The target is a bacterial stress responsive A/B barrel domain. Its site for the binder, an antibody Fv, combines a helical surface with a neighbouring loop and strand.

Target sequence: MKKLILILLVVMSSNYCANAQQKNQKEVLRHVVLFGWKEGTDPAVIDKIVTAFGELKNKIKVIKEYEYGINSSPENLNNGLSHCFTITFKNEADRDAYLIHPDHKAFVALLNPAPAKITVVDYWAFR

Starting design: VH: QITLKESGPTLVKPTQTLTLTCTVSGFSLTDYNVHWIRQPPGKALEWLGVIFKTGITDYNAAFMSRLTITKDNSKNQVVLTMNNMDPVDTATYYCARVDTITKEFAYWGQGTLVTVSS VL: DIQMTQSPSSLSASVGDRVTITCKASQDTYLPVAWYQQKPGKAPKLLIYDTSKLNTGVPDRFSGSGYGTDFTFTISSLQPEDIATYFCQQSILFLSTFGQGTKLEIK

Backbone model:
Amino acid sequence: MKKLILILLVVMSSNYCANAQQKNQKEVLRHVVLFGWKEGTDPAVIDKIVTAFGELKNKIKVIKEYEYGINSSPENLNNGLSHCFTITFKNEADRDAYLIHPDHKAFVALLNPAPAKITVVDYWAFR
Amino acid sequence: QITLKESGPTLVKPTQTLTLTCTVSGFSLTDYNVHWIRQPPGKALEWLGVIFKTGITDYNAAFMSRLTITKDNSKNQVVLTMNNMDPVDTATYYCARVDTITKEFAYWGQGTLVTVSS
Amino acid sequence: DIQMTQSPSSLSASVGDRVTITCKASQDTYLPVAWYQQKPGKAPKLLIYDTSKLNTGVPDRFSGSGYGTDFTFTISSLQPEDIATYFCQQSILFLSTFGQGTKLEIK
Repeated sequence: MKKLILILLVVMSSNYCANAQQKNQKEVLRHVVLFGWKEGTDPAVIDKIVTAFGELKNKIKVIKEYEYGINSSPENLNNGLSHCFTITFKNEADRDAYLIHPDHKAFVALLNPAPAKITVVDYWAFR
Repeated sequence: QITLKESGPTLVKPTQTLTLTCTVSGFSLTDYNVHWIRQPPGKALEWLGVIFKTGITDYNAAFMSRLTITKDNSKNQVVLTMNNMDPVDTATYYCARVDTITKEFAYWGQGTLVTVSS
Repeated sequence: DIQMTQSPSSLSASVGDRVTITCKASQDTYLPVAWYQQKPGKAPKLLIYDTSKLNTGVPDRFSGSGYGTDFTFTISSLQPEDIATYFCQQSILFLSTFGQGTKLEIK
């Protein structure tokens, strides 16, 4: 009798905690941009673009989070995409506002010449 | 079946405001962006702007001072408003949607010719 | 802004001829090009997307190629129903830029 009641209480507590944890999770929208460069691209051009991308966080209020990194995966499955930029938005409306923002358009204009490869992935994420 | 249809006046006087309605069918305005594109007689197509599924808009800089795009999702209507019309604005006006596979304008309305003259 | 410049502006050819139209972008954007056919009084019809891929229902006599700033549209064997204006298009973000078009006529 006591062992069965204890098991039910533990199961109910686990479900309640899982539901509470799930209820407290905030959905965020991730905007992931990967760049690959033509062989022989001037490192100063790359540094200028990386710096300018990072500065958008301070210019565009809808950006919740920003991070950037260079591929270090040993699997060689990055398909020439070396630089990864992850921007977090509250929702799709904020992502769209970012895309049309004058400072974002000015950043896109700096991509001349463009990176040899660009991949963009947007997804909803739970935190 | 995906369709778009432009409706509104075919004759507008200089300085007046043009209002065109795009009525859509076969898809939801909460799922897809809608674009407005015009073509002056015998000339290239000109992209005017877009309203996103979220309701955010973006406009061609050449027109943004006098151009507004709005929508009513429940009525399946996208509305173009262009102020201070001039004879150079005489064109066929299209609404269009991008196809998810091609990522290009695969769905167009039939277009409506708007003449701007006294 | 990108400008798309087509050559030639008009072209006259015989049925069965190979027709080539070029489109030059004002800068290399890494972005693909689309090609449209427009007949008088009609909305544009998408023929080629992603520079070289045929849209559904488009005959295989139509083709596209190119890289960088130079893009080519080809009709391998011109047919009477191919009388139309053809134009290229490229987009950066949401701004679409169209070529001025090439009017194709049968001799």

Numbering runs sequentially along each chain, and binder residues are marked VH or VL. Initially, VH contacts the target's helical surface between E92 and K105, while VL reaches from target L99 to I118. All structures and effects of substitutions come from computer prediction, not measurement.

## Mutant 1

What happens with VH I56V and VL Y30N, L93F and F94L?

Result: Predicted binding is about unchanged, so the starting design stays. VH V56 keeps isoleucine's contacts with target D96 and I100. VL N30 trades packing against target A114 and I118 for hydrogen bonds to the backbone of P115 and A116. VL F93 loses target H104, K105 and V108, while VL L94 touches I100 as well as L99. Gains and losses may cancel.

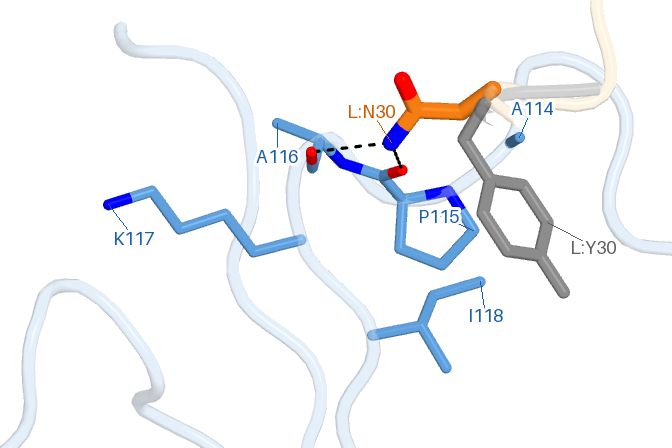
VL Y30N beside target A114 to I118, with the old side chain gray, the new one orange and the target's residues blue. Throughout, dashed lines are the polar contacts of just the one model drawn; the description keeps to bonds found in a majority of the models.

## Mutant 2

How do VH D58I and VL T29L and F94R fare?

Result: The mutant scores far below the starting design, with no reliable placement on the target. Isoleucine cannot keep the salt bridge from VH D58 to target K105, and arginine brings charge where VL F94 met hydrophobic target L99. Either could hurt; VL T29 only grazed target A114.

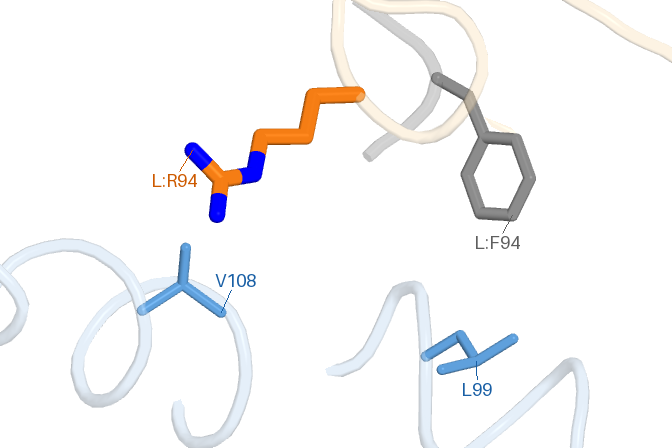
VL F94R, overlaid on the earlier pose, near target L99 and V108.

## Mutant 3

What follows from VH F52L, T100P and E104R with VL Y30F?

Result: The combination is predicted to improve binding and becomes the best design so far. VH L52 still rests against target D96, and VL F30 keeps target A114 but loses I118. Neither VH 100 nor VH 104 makes lasting contact, before or after. New packing of VH T54 against target D96 and VL F94 against target I100 may help, but no single substitution can be credited.

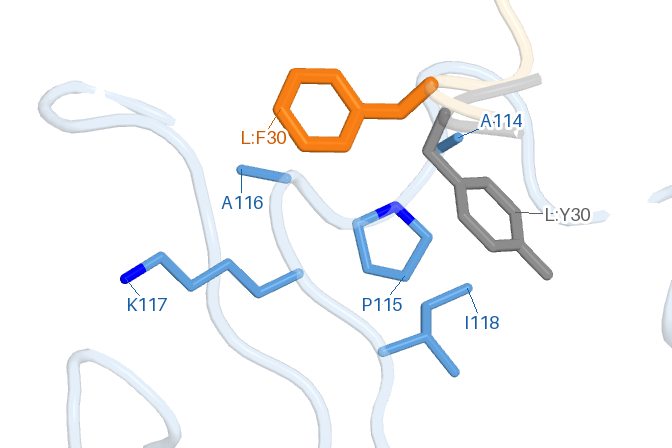
VL Y30F beside target A114 to I118.

## Mutant 4

What do VH K53R and VL F30Y, L31I and I92P do?

Result: The model finds this mutant much less likely to bind and cannot place it confidently. Previously, VH K53 paired with target E92, VL F30 touched A114, VL I92 brushed V108 and VL L31 had no stable contact. Proline might distort the loop carrying VL L93 and F94, though its effect is not isolated.

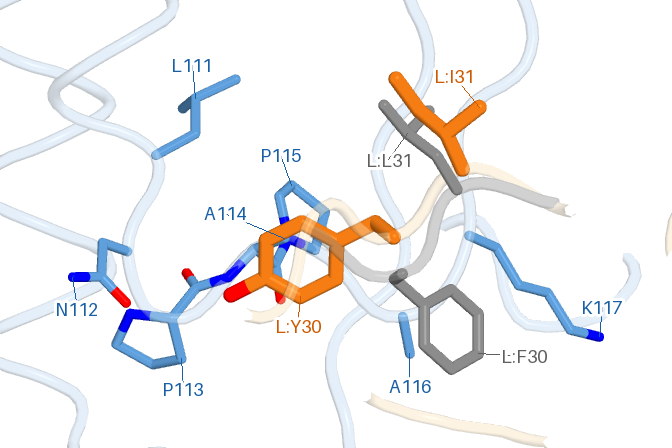
VL F30Y and L31I, overlaid on the earlier pose, near target L111 to K117.

## Mutant 5

How does VH D58W combine with VL D28L and F30V?

Result: The mutant underperforms badly in silico, leaving its position uncertain. Tryptophan puts bulk in place of the charge facing target K105, a plausible cause. The VL substitutions also alter two neighbours of target A114, which VL F30 packed against and VL D28 skimmed.

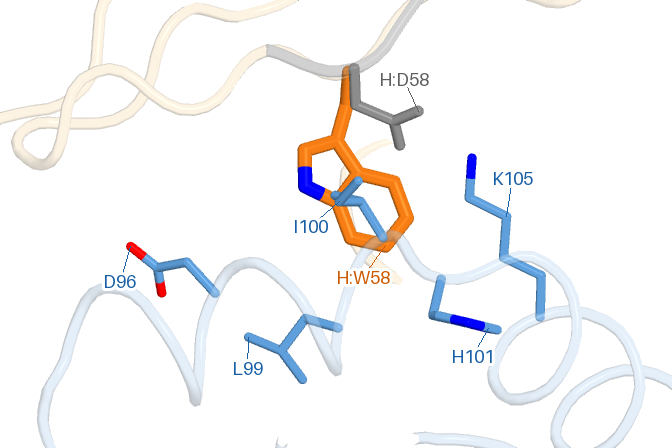
VH D58W, overlaid on the earlier pose, near target D96, L99, I100, H101 and K105.

## Mutant 6

What does VL L31P do alone?

Result: It outperforms the best design so far in silico and is kept. Neither leucine nor proline holds a target contact here. However, nearby VL D28 gains a salt bridge with target K38, packing against P113 and a backbone-to-backbone hydrogen bond with A114. Proline restricts the backbone and probably shapes the loop to favor these contacts.

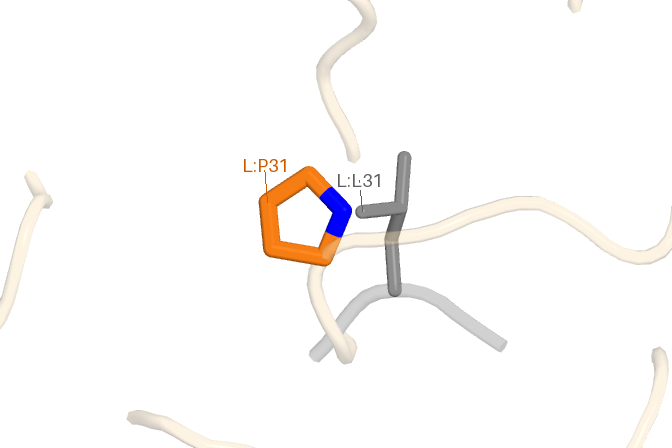
VL L31P, with no target residue close enough to draw.

## Mutant 7

What is the effect of VH T57V, K103Q and F105L?

Result: By the model, the mutant is more likely to bind, and all three substitutions carry forward. VH V57 grazes target I100 as threonine did, and the other two positions still lack stable contacts. The contacts do not explain the gain.

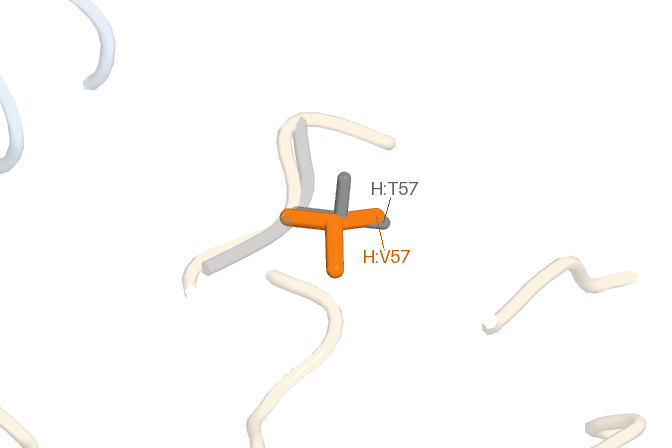
VH T57V, with no target residue close enough to draw.

## Mutant 8

How do VH K53H and VL D28S and F30V perform?

Result: They are predicted to impair binding severely, and no dependable complex emerges. Mostly neutral histidine and uncharged serine are poor replacements in the salt bridges to target E92 and K38, respectively. Valine removes the VL F30 ring, which by now lies against target K117 and I118. Any of these losses could contribute.

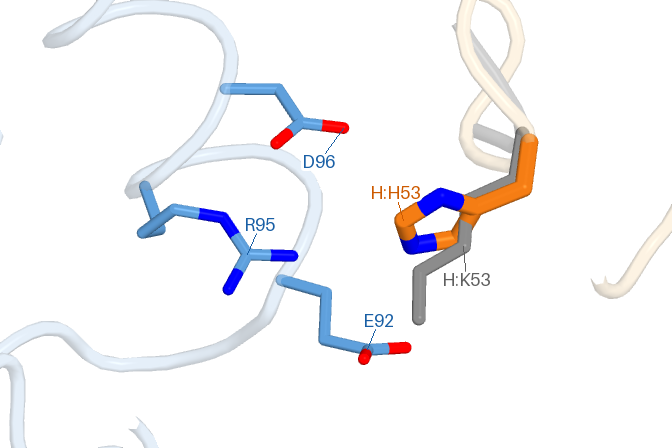
VH K53H, overlaid on the earlier pose, near target E92, R95 and D96.

## Mutant 9

What happens with VL F94L by itself?

Result: It scores below the best design so far. Phenylalanine packed against target L99 and I100, whereas leucine only brushes I100, suggesting that the larger ring fills this hydrophobic patch better. Leucine reached both residues in mutant 1, so its fit seems to depend on the surrounding sequence.

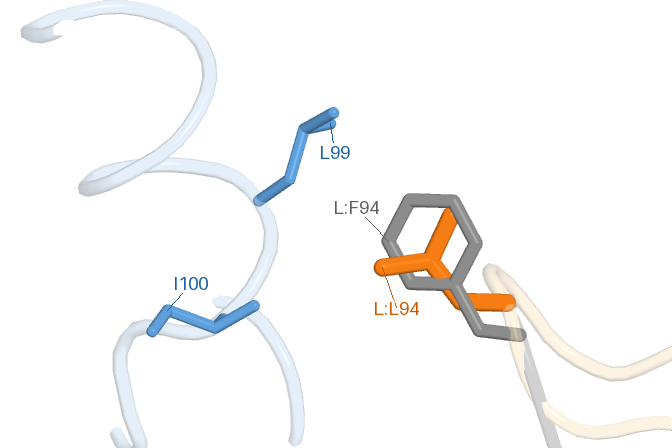
VL F94L beside target L99 and I100.

## Mutant 10

How does VH D58E fare?

Result: This substitution is predicted to impair binding. Glutamate keeps both the packing against target I100 and the salt bridge with K105, but VL L93 loses its contact with that lysine. The longer acid may shift target K105 away from the leucine.

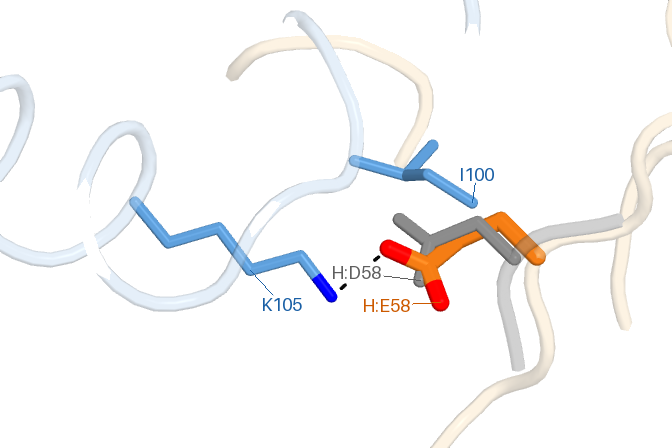
VH D58E beside target I100 and K105.

## Mutant 11

What follows from VH L52Q and V57I with VL L93V?

Result: The mutant falls far below the best design so far, with no trustworthy predicted arrangement. Shorter valine may fail to span target H104, K105 and V108 as VL L93 did. The VH substitutions could also matter, since VH L52 lay against target D96 and VH V57 lightly touched I100.

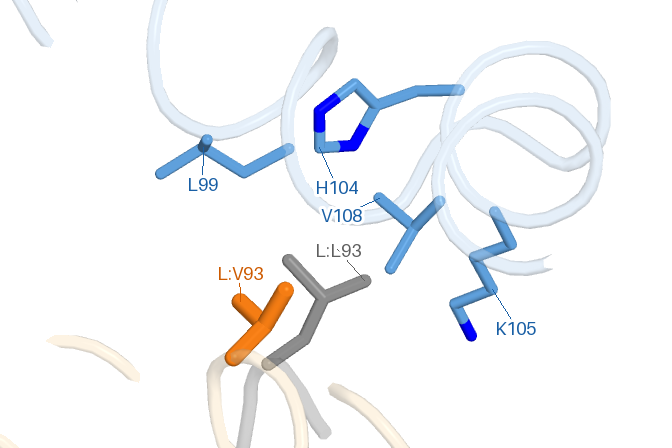
VL L93V, overlaid on the earlier pose, near target L99, H104, K105 and V108.

## Mutant 12

What do VH D58T and VL T29V and L93R do?

Result: Binding becomes far less likely by the model, which finds no convincing placement. Target K105 loses its acidic partner, while the leucine beside it becomes a positive arginine that could repel it. VL T29 had only marginal contact with target A114.

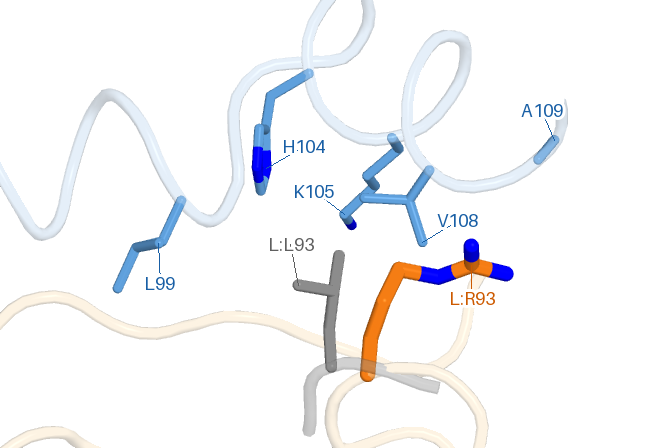
VL L93R, overlaid on the earlier pose, near target L99, H104, K105, V108 and A109.

## Mutant 13

What is the effect of VH R104K?

Result: It underperforms in silico despite keeping the positive charge. Neither side chain touches the target steadily, yet VL L93 loses its packing against target K105, as in mutant 10. The effect appears indirect, by a route the contacts do not reveal.

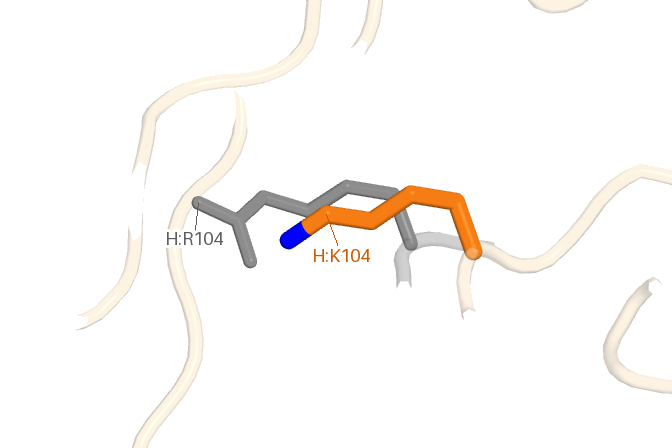
VH R104K, with no target residue close enough to draw.

## Mutant 14

How do VH T54R and V57W combine with VL T29L and L93N?

Result: Predicted binding is greatly impaired, and the binder's position is unresolved. Small VH T54 nestled against target E92, A93 and D96, hydrogen bonding to D96, and arginine may not fit there. Polar asparagine may also undo the packing of VL L93 against target H104, K105 and V108. The other two positions made only glancing contacts.

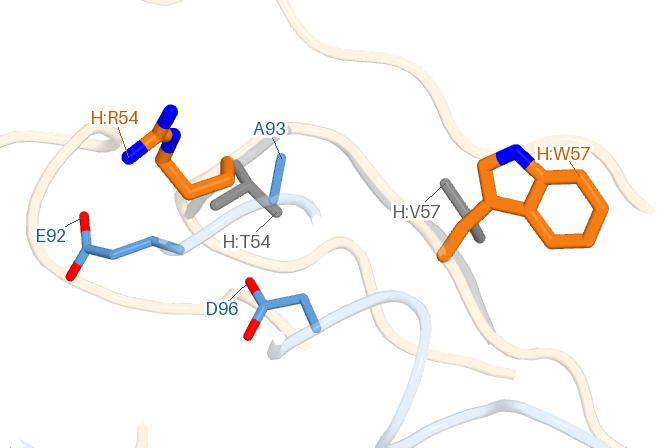
VH T54R and V57W, overlaid on the earlier pose, near target E92, A93 and D96.

## Mutant 15

What happens with VH V57T, V98I and R104S plus VL P31I?

Result: The mutant scores far below the best design so far. VH 57 still grazes target I100, and the other three positions remain without lasting contact. However, VL D28 loses target K38, P113 and A114, the very contacts that arrived with VL P31. This supports a loop-shaping role for proline, though the VH substitutions may add to the drop.

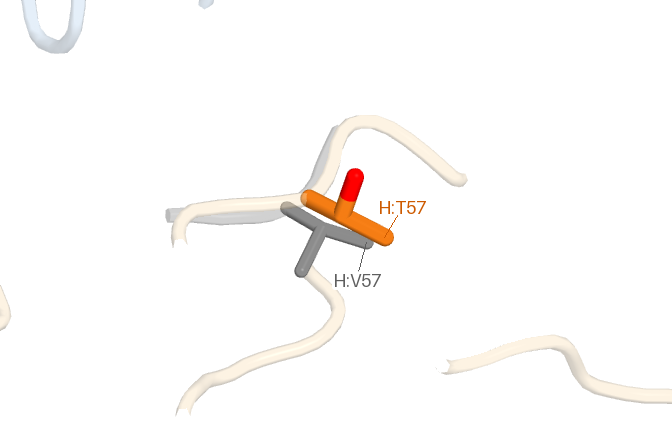
VH V57T, with no target residue close enough to draw.

## The design and its interface

The overall best is mutant 7, predicted to bind far better than the start. It carries VH F52L, T57V, T100P, K103Q, E104R and F105L, with VL Y30F and L31P.

Final design: VH: QITLKESGPTLVKPTQTLTLTCTVSGFSLTDYNVHWIRQPPGKALEWLGVILKTGIVDYNAAFMSRLTITKDNSKNQVVLTMNNMDPVDTATYYCARVDPITQRLAYWGQGTLVTVSS VL: DIQMTQSPSSLSASVGDRVTITCKASQDTFPPVAWYQQKPGKAPKLLIYDTSKLNTGVPDRFSGSGYGTDFTFTISSLQPEDIATYFCQQSILFLSTFGQGTKLEIK

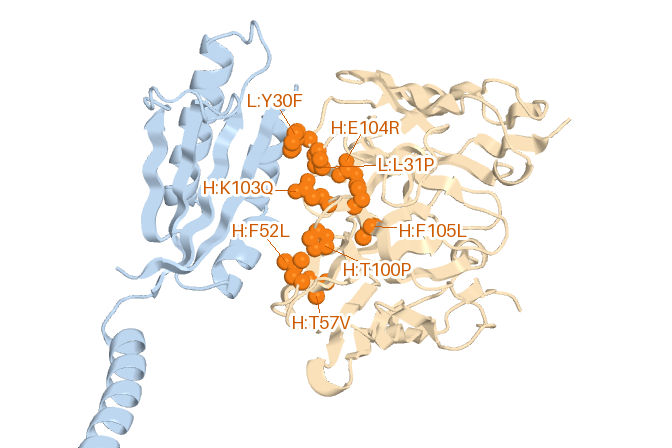
The whole final complex, with the target pale blue, the binder pale orange and side chains that differ from the start as orange spheres.

On the helical surface, the predictions favor complementary charges around hydrophobic packing. Positive VH K53 pairs with target E92, and the short acid VH D58 with target K105. Small, polar VH T54 hydrogen bonds to target D96, flanked by hydrophobic VH L52 and I56. Aromatic VL F94 covers target L99 and I100, while aliphatic VL L93 spans target H104, K105 and V108.

Along the loops and strand, they favor acidic VL D28 facing target K38, apparently positioned by VL P31. Aromatic VL Y67 also lies against target K38, and VL F30 against K117 and I118.

The predictions argue against lengthening VH D58, shrinking VL F94 or replacing VH R104 with lysine, each tested alone. Less certainly, because the substitutions came in groups, they also disfavor removing the salt bridges, crowding VH 54, placing a shorter or polar residue at VL 93 and giving up proline at VL 31.